# Mutations in a minibinder against a Chitinophagaceae DUF4907 protein

The starting design was a 93-residue helical minibinder directed at a DUF4907 domain-containing protein from Chitinophagaceae.

Target, possibly a single domain: MIFAVTQYYKHSNNNIVLNTRLTKSGWGYDIYVKGKLFITQDNIPSIIGNKAFKTEEDAKKIGNLMVLKMKQNQIPNITEQELDSCNITR

Starting design: SLLEKRAEKFLKELKELIDSGKDGLKEAFLNLFEEFVKDSDPSRLSVMFNKGQGIFNAAEKIKDPKERKKFLKKEYKEYKKDLKEHVEKLDNQ

Folding the sequences together gives this model.
């Protein structure tokens, strides 16, 4: 009962918005929760080298995957396998 | 702040892990980070989680244990700085 109420409030109160953003290096994204900036991701996550996404489409794919994980109350980690599955150009 | 104290503990344990020279460092890093963010909103620290994952992904590709440890010690210095700055920004929100 208490757990169900707590989980419901997290889901119903999560206003999570993804905005892609073009930088000097390429594409990144910002994630806002309830209008407050929570994540600024300028680079492809989980690879070395500070490489930006080459396209807005690639940034959206990974940004949306992070948003999905956040909505599930999970650590929004991105694996190399997920980058491969989304066909992210490196 | 409490988040700063937890970050310092995590960074100390991470340095000890790197200095140990053991195998399986990526999995150990993941476990340490999960304990660091336990019972909090992990999304706020996801950038630093994924950055750390990238460092250990790259370290796995270095076959020479001495070269790998040297790489990790160098990357740890920057990671520590970045994590402390990130936590400071979160505390000021």
């Amino acid at each position: 009962m208490i757990f169900a109420v707590t989980q419901y409030y997290k889901h119903s109160n999560n206003n999570i918005v993804l905005n892609t953003r073009l930088t000097k290096s390429g594409w990144g994204y910002d994630i806002y929760v309830k209008g407050k900036l929570f994540i600024t991701q300028d680079n492809i996550p989980s690879i070395i080298g500070n490489k930006a996404f080459k396209t807005e489409e690639d940034a959206k794919k990974i940004g949306n995957l992070m948003v999905l994980k956040m909505k599930q109350n999970q650590i929004p980690n991105i694996t190399e396998q997920e980058l491969d599955s989304c066909n992210i150009t490196r | 702040s409490l988040l700063e104290k937890r970050a310092e503990k995590f960074l100390k344990e991470l340095k000890e892990l790197i200095d140990s020279g053991k195998d399986g460092l990526k999995e150990a890093f993941l476990n340490l980070f999960e304990e660091f963010v336990k019972d909090s909103d992990p999304s706020r620290l996801s950038v630093m989680f994924n950055k750390g994952q990238g460092i250990f992904n790259a370290a796995e590709k270095i076959k020479d244990p001495k070269e790998r440890k040297k790489f990790l010690k160098k990357e740890y210095k920057e990671y520590k700085k970045d994590l402390k700055e990130h936590v400071e920004k979160l505390d000021n929100q």

The binder laid its third helix across the target's Pro45–Ile48 and Ile75–Ile78 loop segments, reaching Phe38 and Met70 at one end and Glu80 at the other. Every structure and outcome described here was predicted by computation, not measured. Each design was compared with its parent, the best design up to that point.

## 1. Asn57→Arg

Binder Asn57 hydrogen-bonded to the backbone of target Ser46 and touched Glu80. Arginine was disfavored by the calculation and was dropped. The complex could not be modelled reliably; the longer side chain may have been unable to keep the backbone bond.

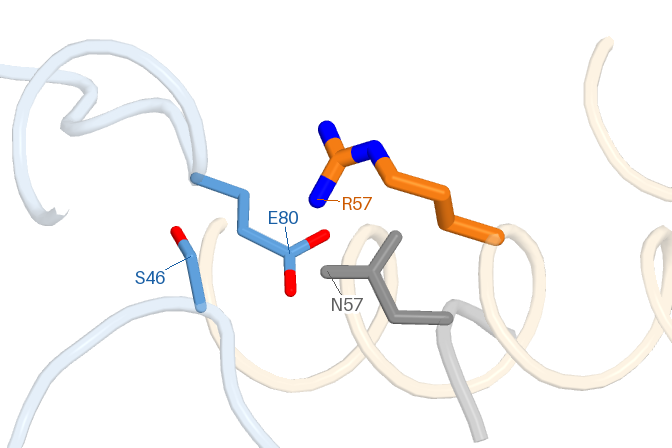
Asn57→Arg beside target Ser46 and Glu80, with the old side chain gray, the new one orange and target residues blue. Each close-up shows one of several predicted models, with close polar atoms joined by dashes; the description keeps to bonds found in a majority of the models.

## 2. Ser43→Pro

Binder Ser43 rested against target Met70 and Pro76. The proline design ranked lower and was set aside. Its placement was uncertain, perhaps because a rigid ring following Pro42 strained the start of helix 3.

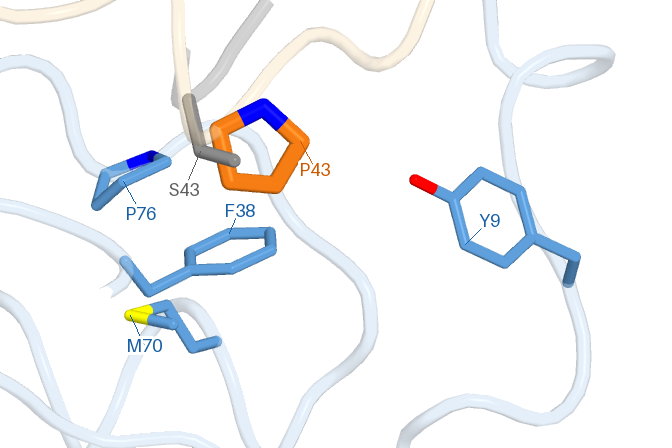
Ser43→Pro with target Tyr9, Phe38, Met70 and Pro76.

## 3. Pro42→Lys

Binder Pro42 leaned on target Ile75. Lysine ranked higher, and this design became the parent. Lys42 kept the Ile75 contact, while binder Ser43 lost touch with target Pro76. The contacts did not explain the gain.

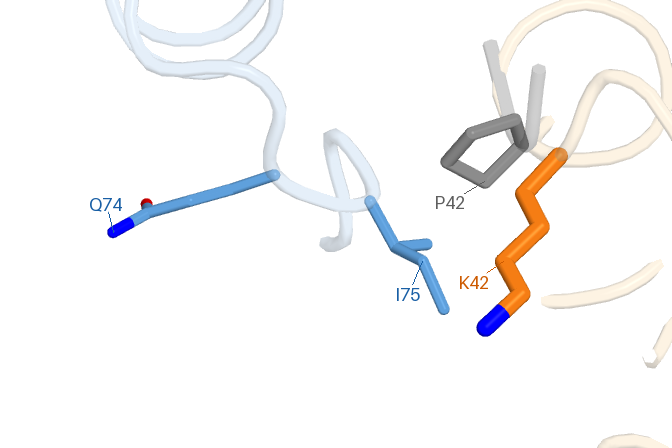
Pro42→Lys with target Gln74 and Ile75.

## 4. Phe49→Met

In the new parent, binder Phe49 lay against target Asn77. Methionine was expected to enhance affinity greatly and was carried forward. Met49 met target Ile75 instead, suggesting that a flexible hydrophobic chain fitted this nonpolar spot better than a rigid ring.

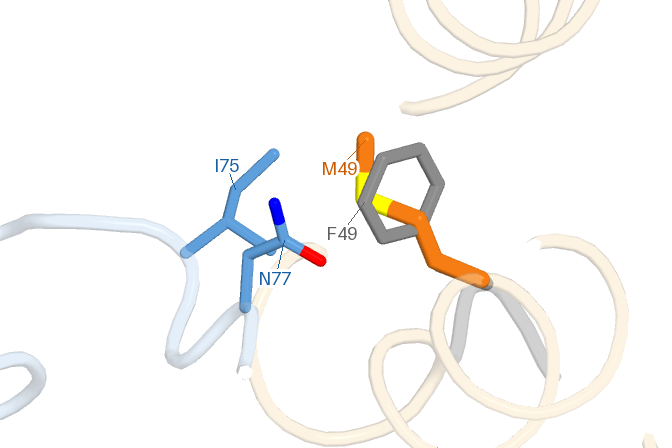
Phe49→Met with target Ile75 and Asn77.

## 5. Val47→Ala

Binder Val47 only grazed the target strand at Ile39, Thr40 and Gln41. Alanine ranked far lower and was rejected. No dependable binding mode emerged, so valine may have filled more useful space than its light contacts implied.

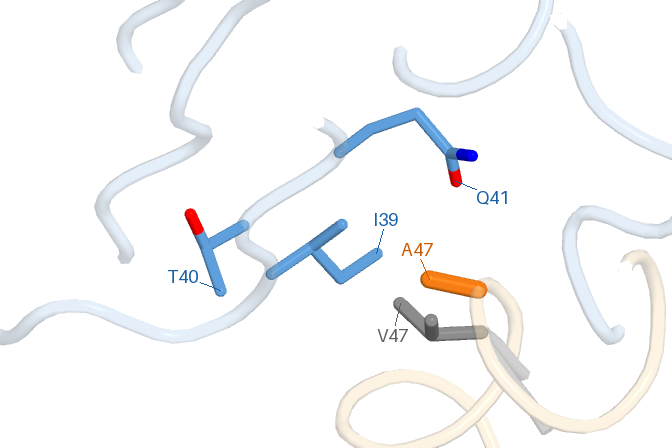
Val47→Ala with target Ile39, Thr40 and Gln41.

## 6. Lys42→Gln

Binder Lys42 lay alongside target Ile75. The calculation disfavored glutamine, so lysine stayed. Gln42 still touched Ile75 and binder Asp41 reached target Phe38, but binder Asn50 lost a backbone hydrogen bond with target Ser46. That loss, or the missing charge, may have mattered.

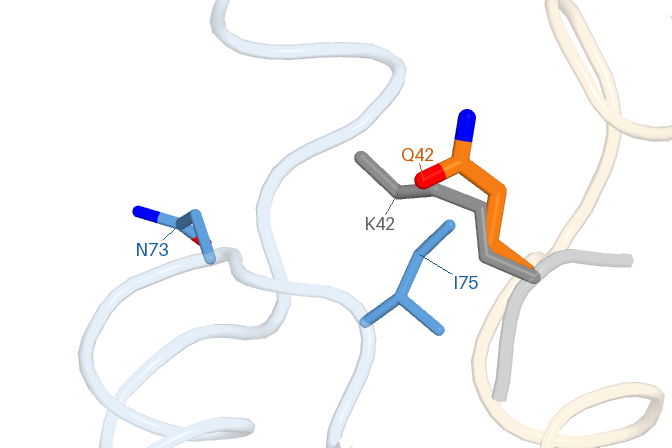
Lys42→Gln with target Asn73 and Ile75.

## 7. Lys42→Met

Methionine was also tried in place of the binder lysine next to target Ile75. It was expected to reduce affinity and was not kept. The Ile75 contact survived, and binder Asp41 again met target Phe38. Since proline, glutamine and methionine all touched Ile75, lysine's advantage probably lay in its charged tip.

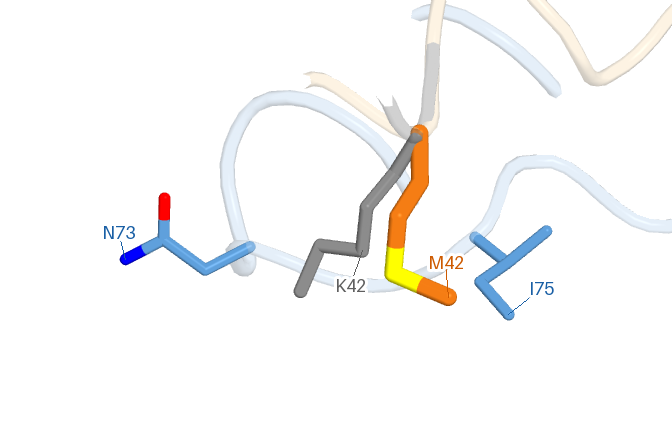
Lys42→Met with target Asn73 and Ile75.

## 8. Phe71→Tyr

Phe71, on the binder's fourth helix, sat against target Ile48. Tyrosine ranked lower, leaving the parent unchanged. Tyr71 merely brushed Ile48, possibly because its hydroxyl pushed the ring away from this nonpolar contact.

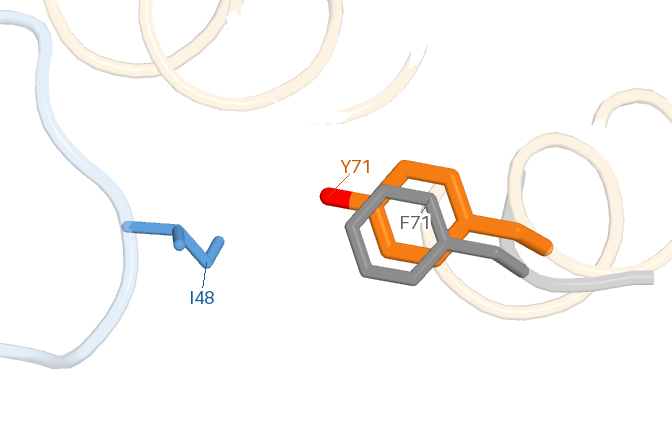
Phe71→Tyr with target Ile48.

## 9. Ala58→Phe

Binder Ala58 also touched target Ile48. Phenylalanine was strongly disfavored by the calculation and was discarded. The binder could not be placed with confidence; there was probably no room for a ring where a methyl group had fitted.

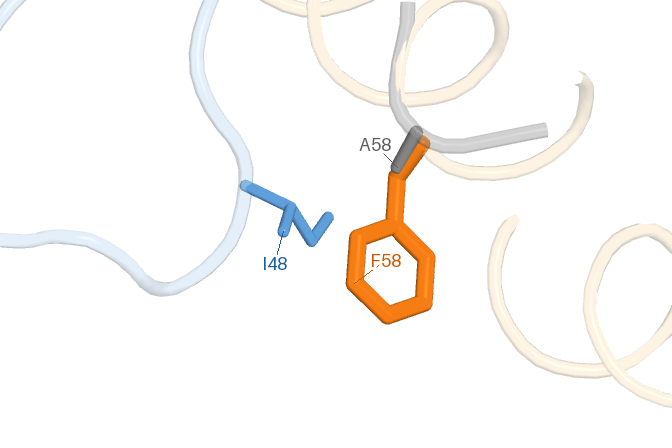
Ala58→Phe with target Ile48.

## 10. Ser43→Asp

Binder Ser43 now contacted only target Met70. Aspartate was favored by the calculation and entered the parent. Asp43 touched target Phe38 as well as Met70. Binder Lys42 gained a hydrogen bond to target Asn73 and contacts with Asn73 and Gln74, although binder Asn50 lost a backbone bond with target Ser46. Aspartate suits the first turn of a helix and may have steadied this end of the interface.

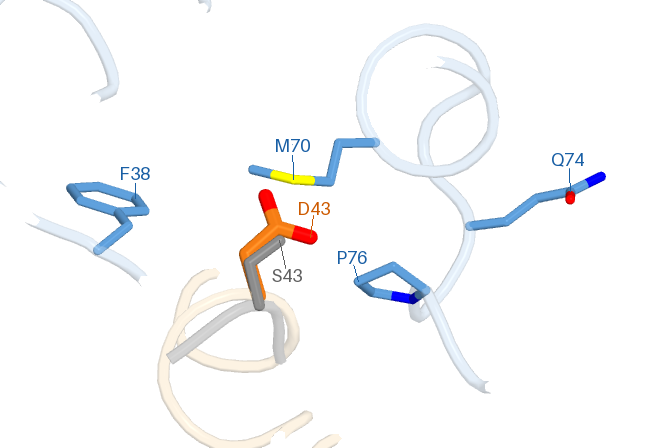
Ser43→Asp with target Phe38, Met70, Gln74 and Pro76.

## 11. Asn50→Leu

Binder Asn50 sat against target Pro45 and Asn77, hydrogen-bonding to Ser46 and to the backbone of Pro76 and Ile78. Leucine was expected to reduce affinity sharply and was rejected. The prediction gave no trustworthy arrangement. Though similar in size, leucine has no amide, and it probably left the target's backbone groups without partners.

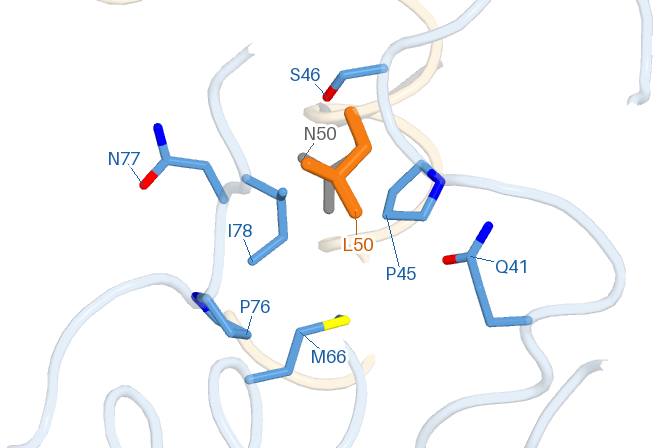
Asn50→Leu laid onto the parent's pose, with target Gln41, Pro45, Ser46, Met66, Pro76, Asn77 and Ile78.

## 12. Gln53→His

Binder Gln53 lay against target Ser46, hydrogen-bonding to it and to the backbone of Ile78. Histidine ranked far lower, so glutamine remained. The docking was uncertain; a shorter, stiffer side chain presumably could not bridge the same partners.

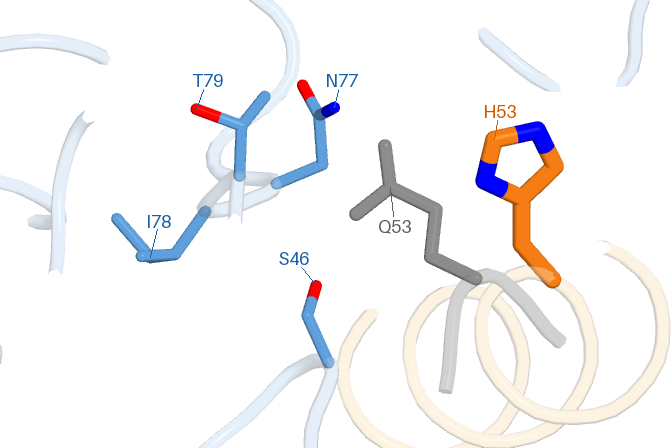
Gln53→His with target Ser46, Asn77, Ile78 and Thr79.

## 13. Gly54→Ile

Binder Gly54 made faint contact with target Ser46, Ile47 and Ile48. The calculation heavily disfavored isoleucine, which was dropped. No reliable complex was predicted, most likely because the branched side chain occupied space needed by the target loop.

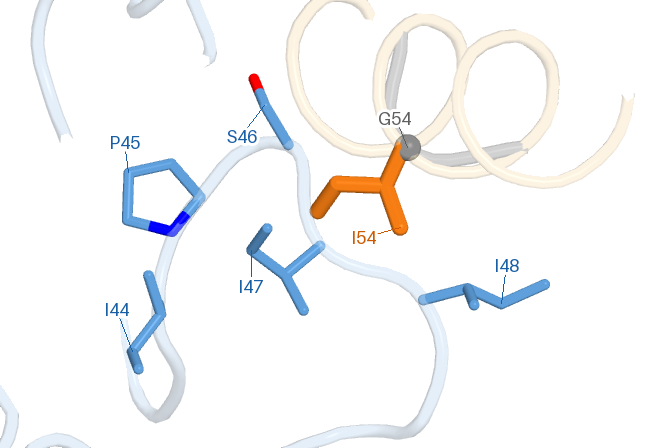
Gly54→Ile laid onto the parent's pose, with target Ile44, Pro45, Ser46, Ile47 and Ile48.

## 14. Glu34→Gln

Glu34, on the binder's second helix, skimmed target Ile75. Glutamine ranked about level with the parent and was not adopted. It touched Ile75 just as lightly, while binder Gln93 picked up a contact with target Lys36. Charge appeared to matter little at this peripheral position.

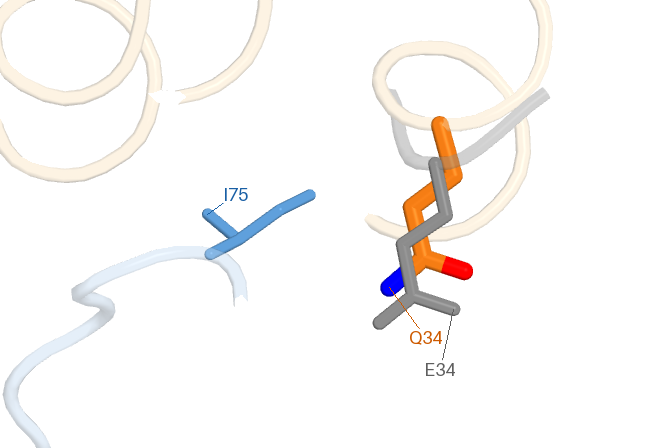
Glu34→Gln with target Ile75.

## 15. Gln53→Glu

The binder glutamine linking target Ser46 and Ile78 was next exchanged for its acidic counterpart. A large reduction in affinity was expected, and the parent stood. Glu53 bonded to target Asn77 instead, and binder Lys42 lost target Asn73 and Gln74. New binder contacts, from Asp43 to target Pro76, Val47 to target Gln41 and Lys51 to target Asn43, did not compensate. With histidine also disfavored, the site seemed to need both glutamine's reach and its ability to donate hydrogen bonds.

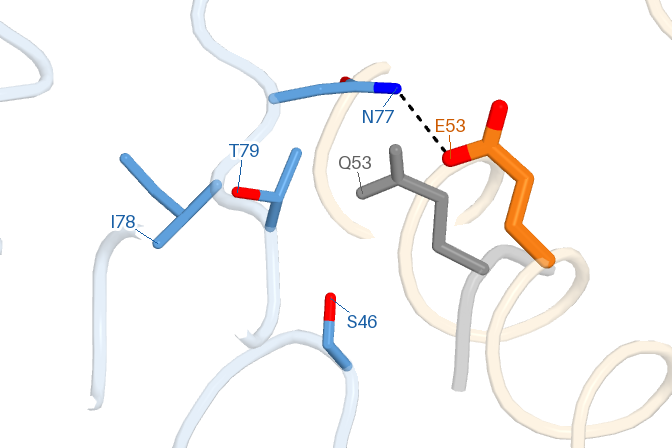
Gln53→Glu with target Ser46, Asn77, Ile78 and Thr79.

## 16. Phe71→Val

Binder Phe71, resting on target Ile48, was shortened to valine. This design ranked much lower and was discarded. Val71 held no consistent target contact, and the binder shifted: its Lys51 bonded to target Asn50, while its Lys42 left target Asn73 and Gln74. Taken with tyrosine, this suggested a need for a large, wholly nonpolar side chain.

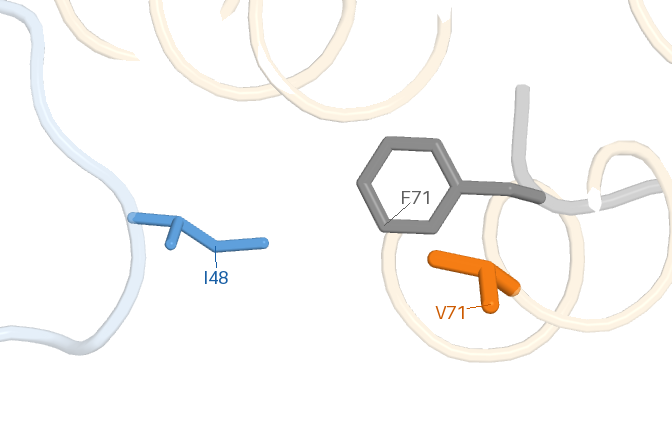
Phe71→Val with target Ile48.

## 17. Asn50→Ser

Binder Asn50, bonded to target Ser46, Pro76 and Ile78, was replaced by a smaller polar residue. Serine was strongly disfavored by the calculation and was not retained. As with leucine, the binding mode was unresolved. Polarity alone seemed insufficient, since a short hydroxyl probably could not span both loops.

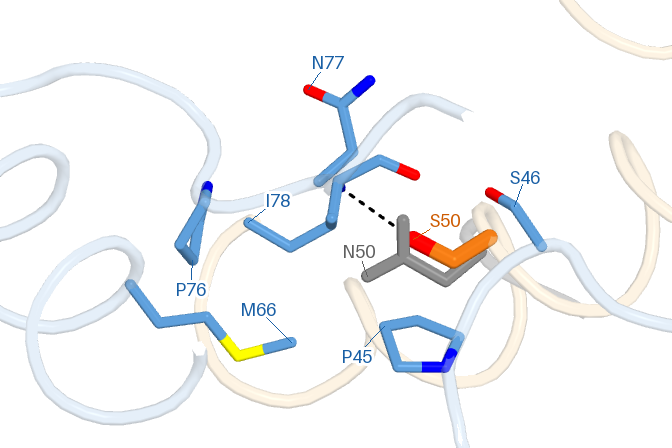
Asn50→Ser with target Pro45, Ser46, Met66, Pro76, Asn77 and Ile78.

## The resulting design

Design 10 was the best overall, combining Pro42→Lys, Phe49→Met and Ser43→Asp. It ranked far higher than the start, and its interface was predicted with confidence.

Final sequence: SLLEKRAEKFLKELKELIDSGKDGLKEAFLNLFEEFVKDSDKDRLSVMMNKGQGIFNAAEKIKDPKERKKFLKKEYKEYKKDLKEHVEKLDNQ

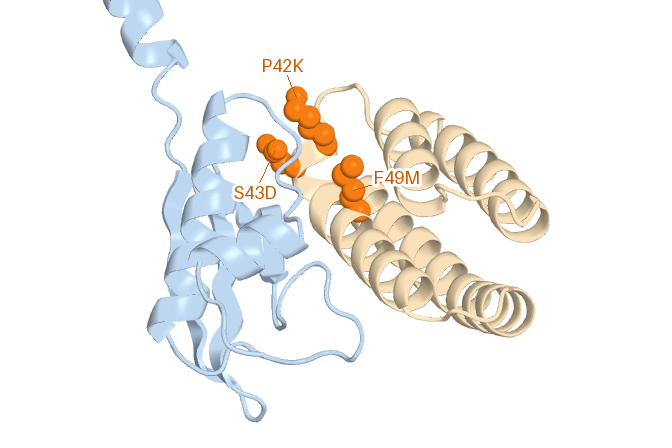
The final complex, with the target pale blue, the binder pale orange and side chains that differ from the start as orange spheres.

## What this target wants from a binder

The predictions favored a center of amide side chains: binder Asn50 and Gln53 linking target Ser46 to the backbone around Pro76 and Ile78, with Asn57 bonding to the Ser46 backbone. Every replacement tried at these positions ranked lower, even close relatives.

Around that center, they favored a flexible hydrophobic Met49 against target Ile75, and Phe71 against target Ile48. Where the helix passed close to that loop, tiny Gly54 and Ala58 were preferred to bulky residues, while Val47 was preferred to alanine beside the target strand. At the start of helix 3, the calculation favored Lys42 reaching target Asn73 and Asp43 beside target Phe38 and Met70. The salt bridge from binder Lys61 to target Glu80 was present in both the starting and final models but was never tested.

The predictions argued against disturbing the amides, adding bulk at binder positions 54 or 58, shrinking 47 or 71, adding a hydroxyl at 71, or placing proline at 43. Light contact was no guarantee of tolerance: Glu34 accepted its mutation, but Val47 and Gly54 did not.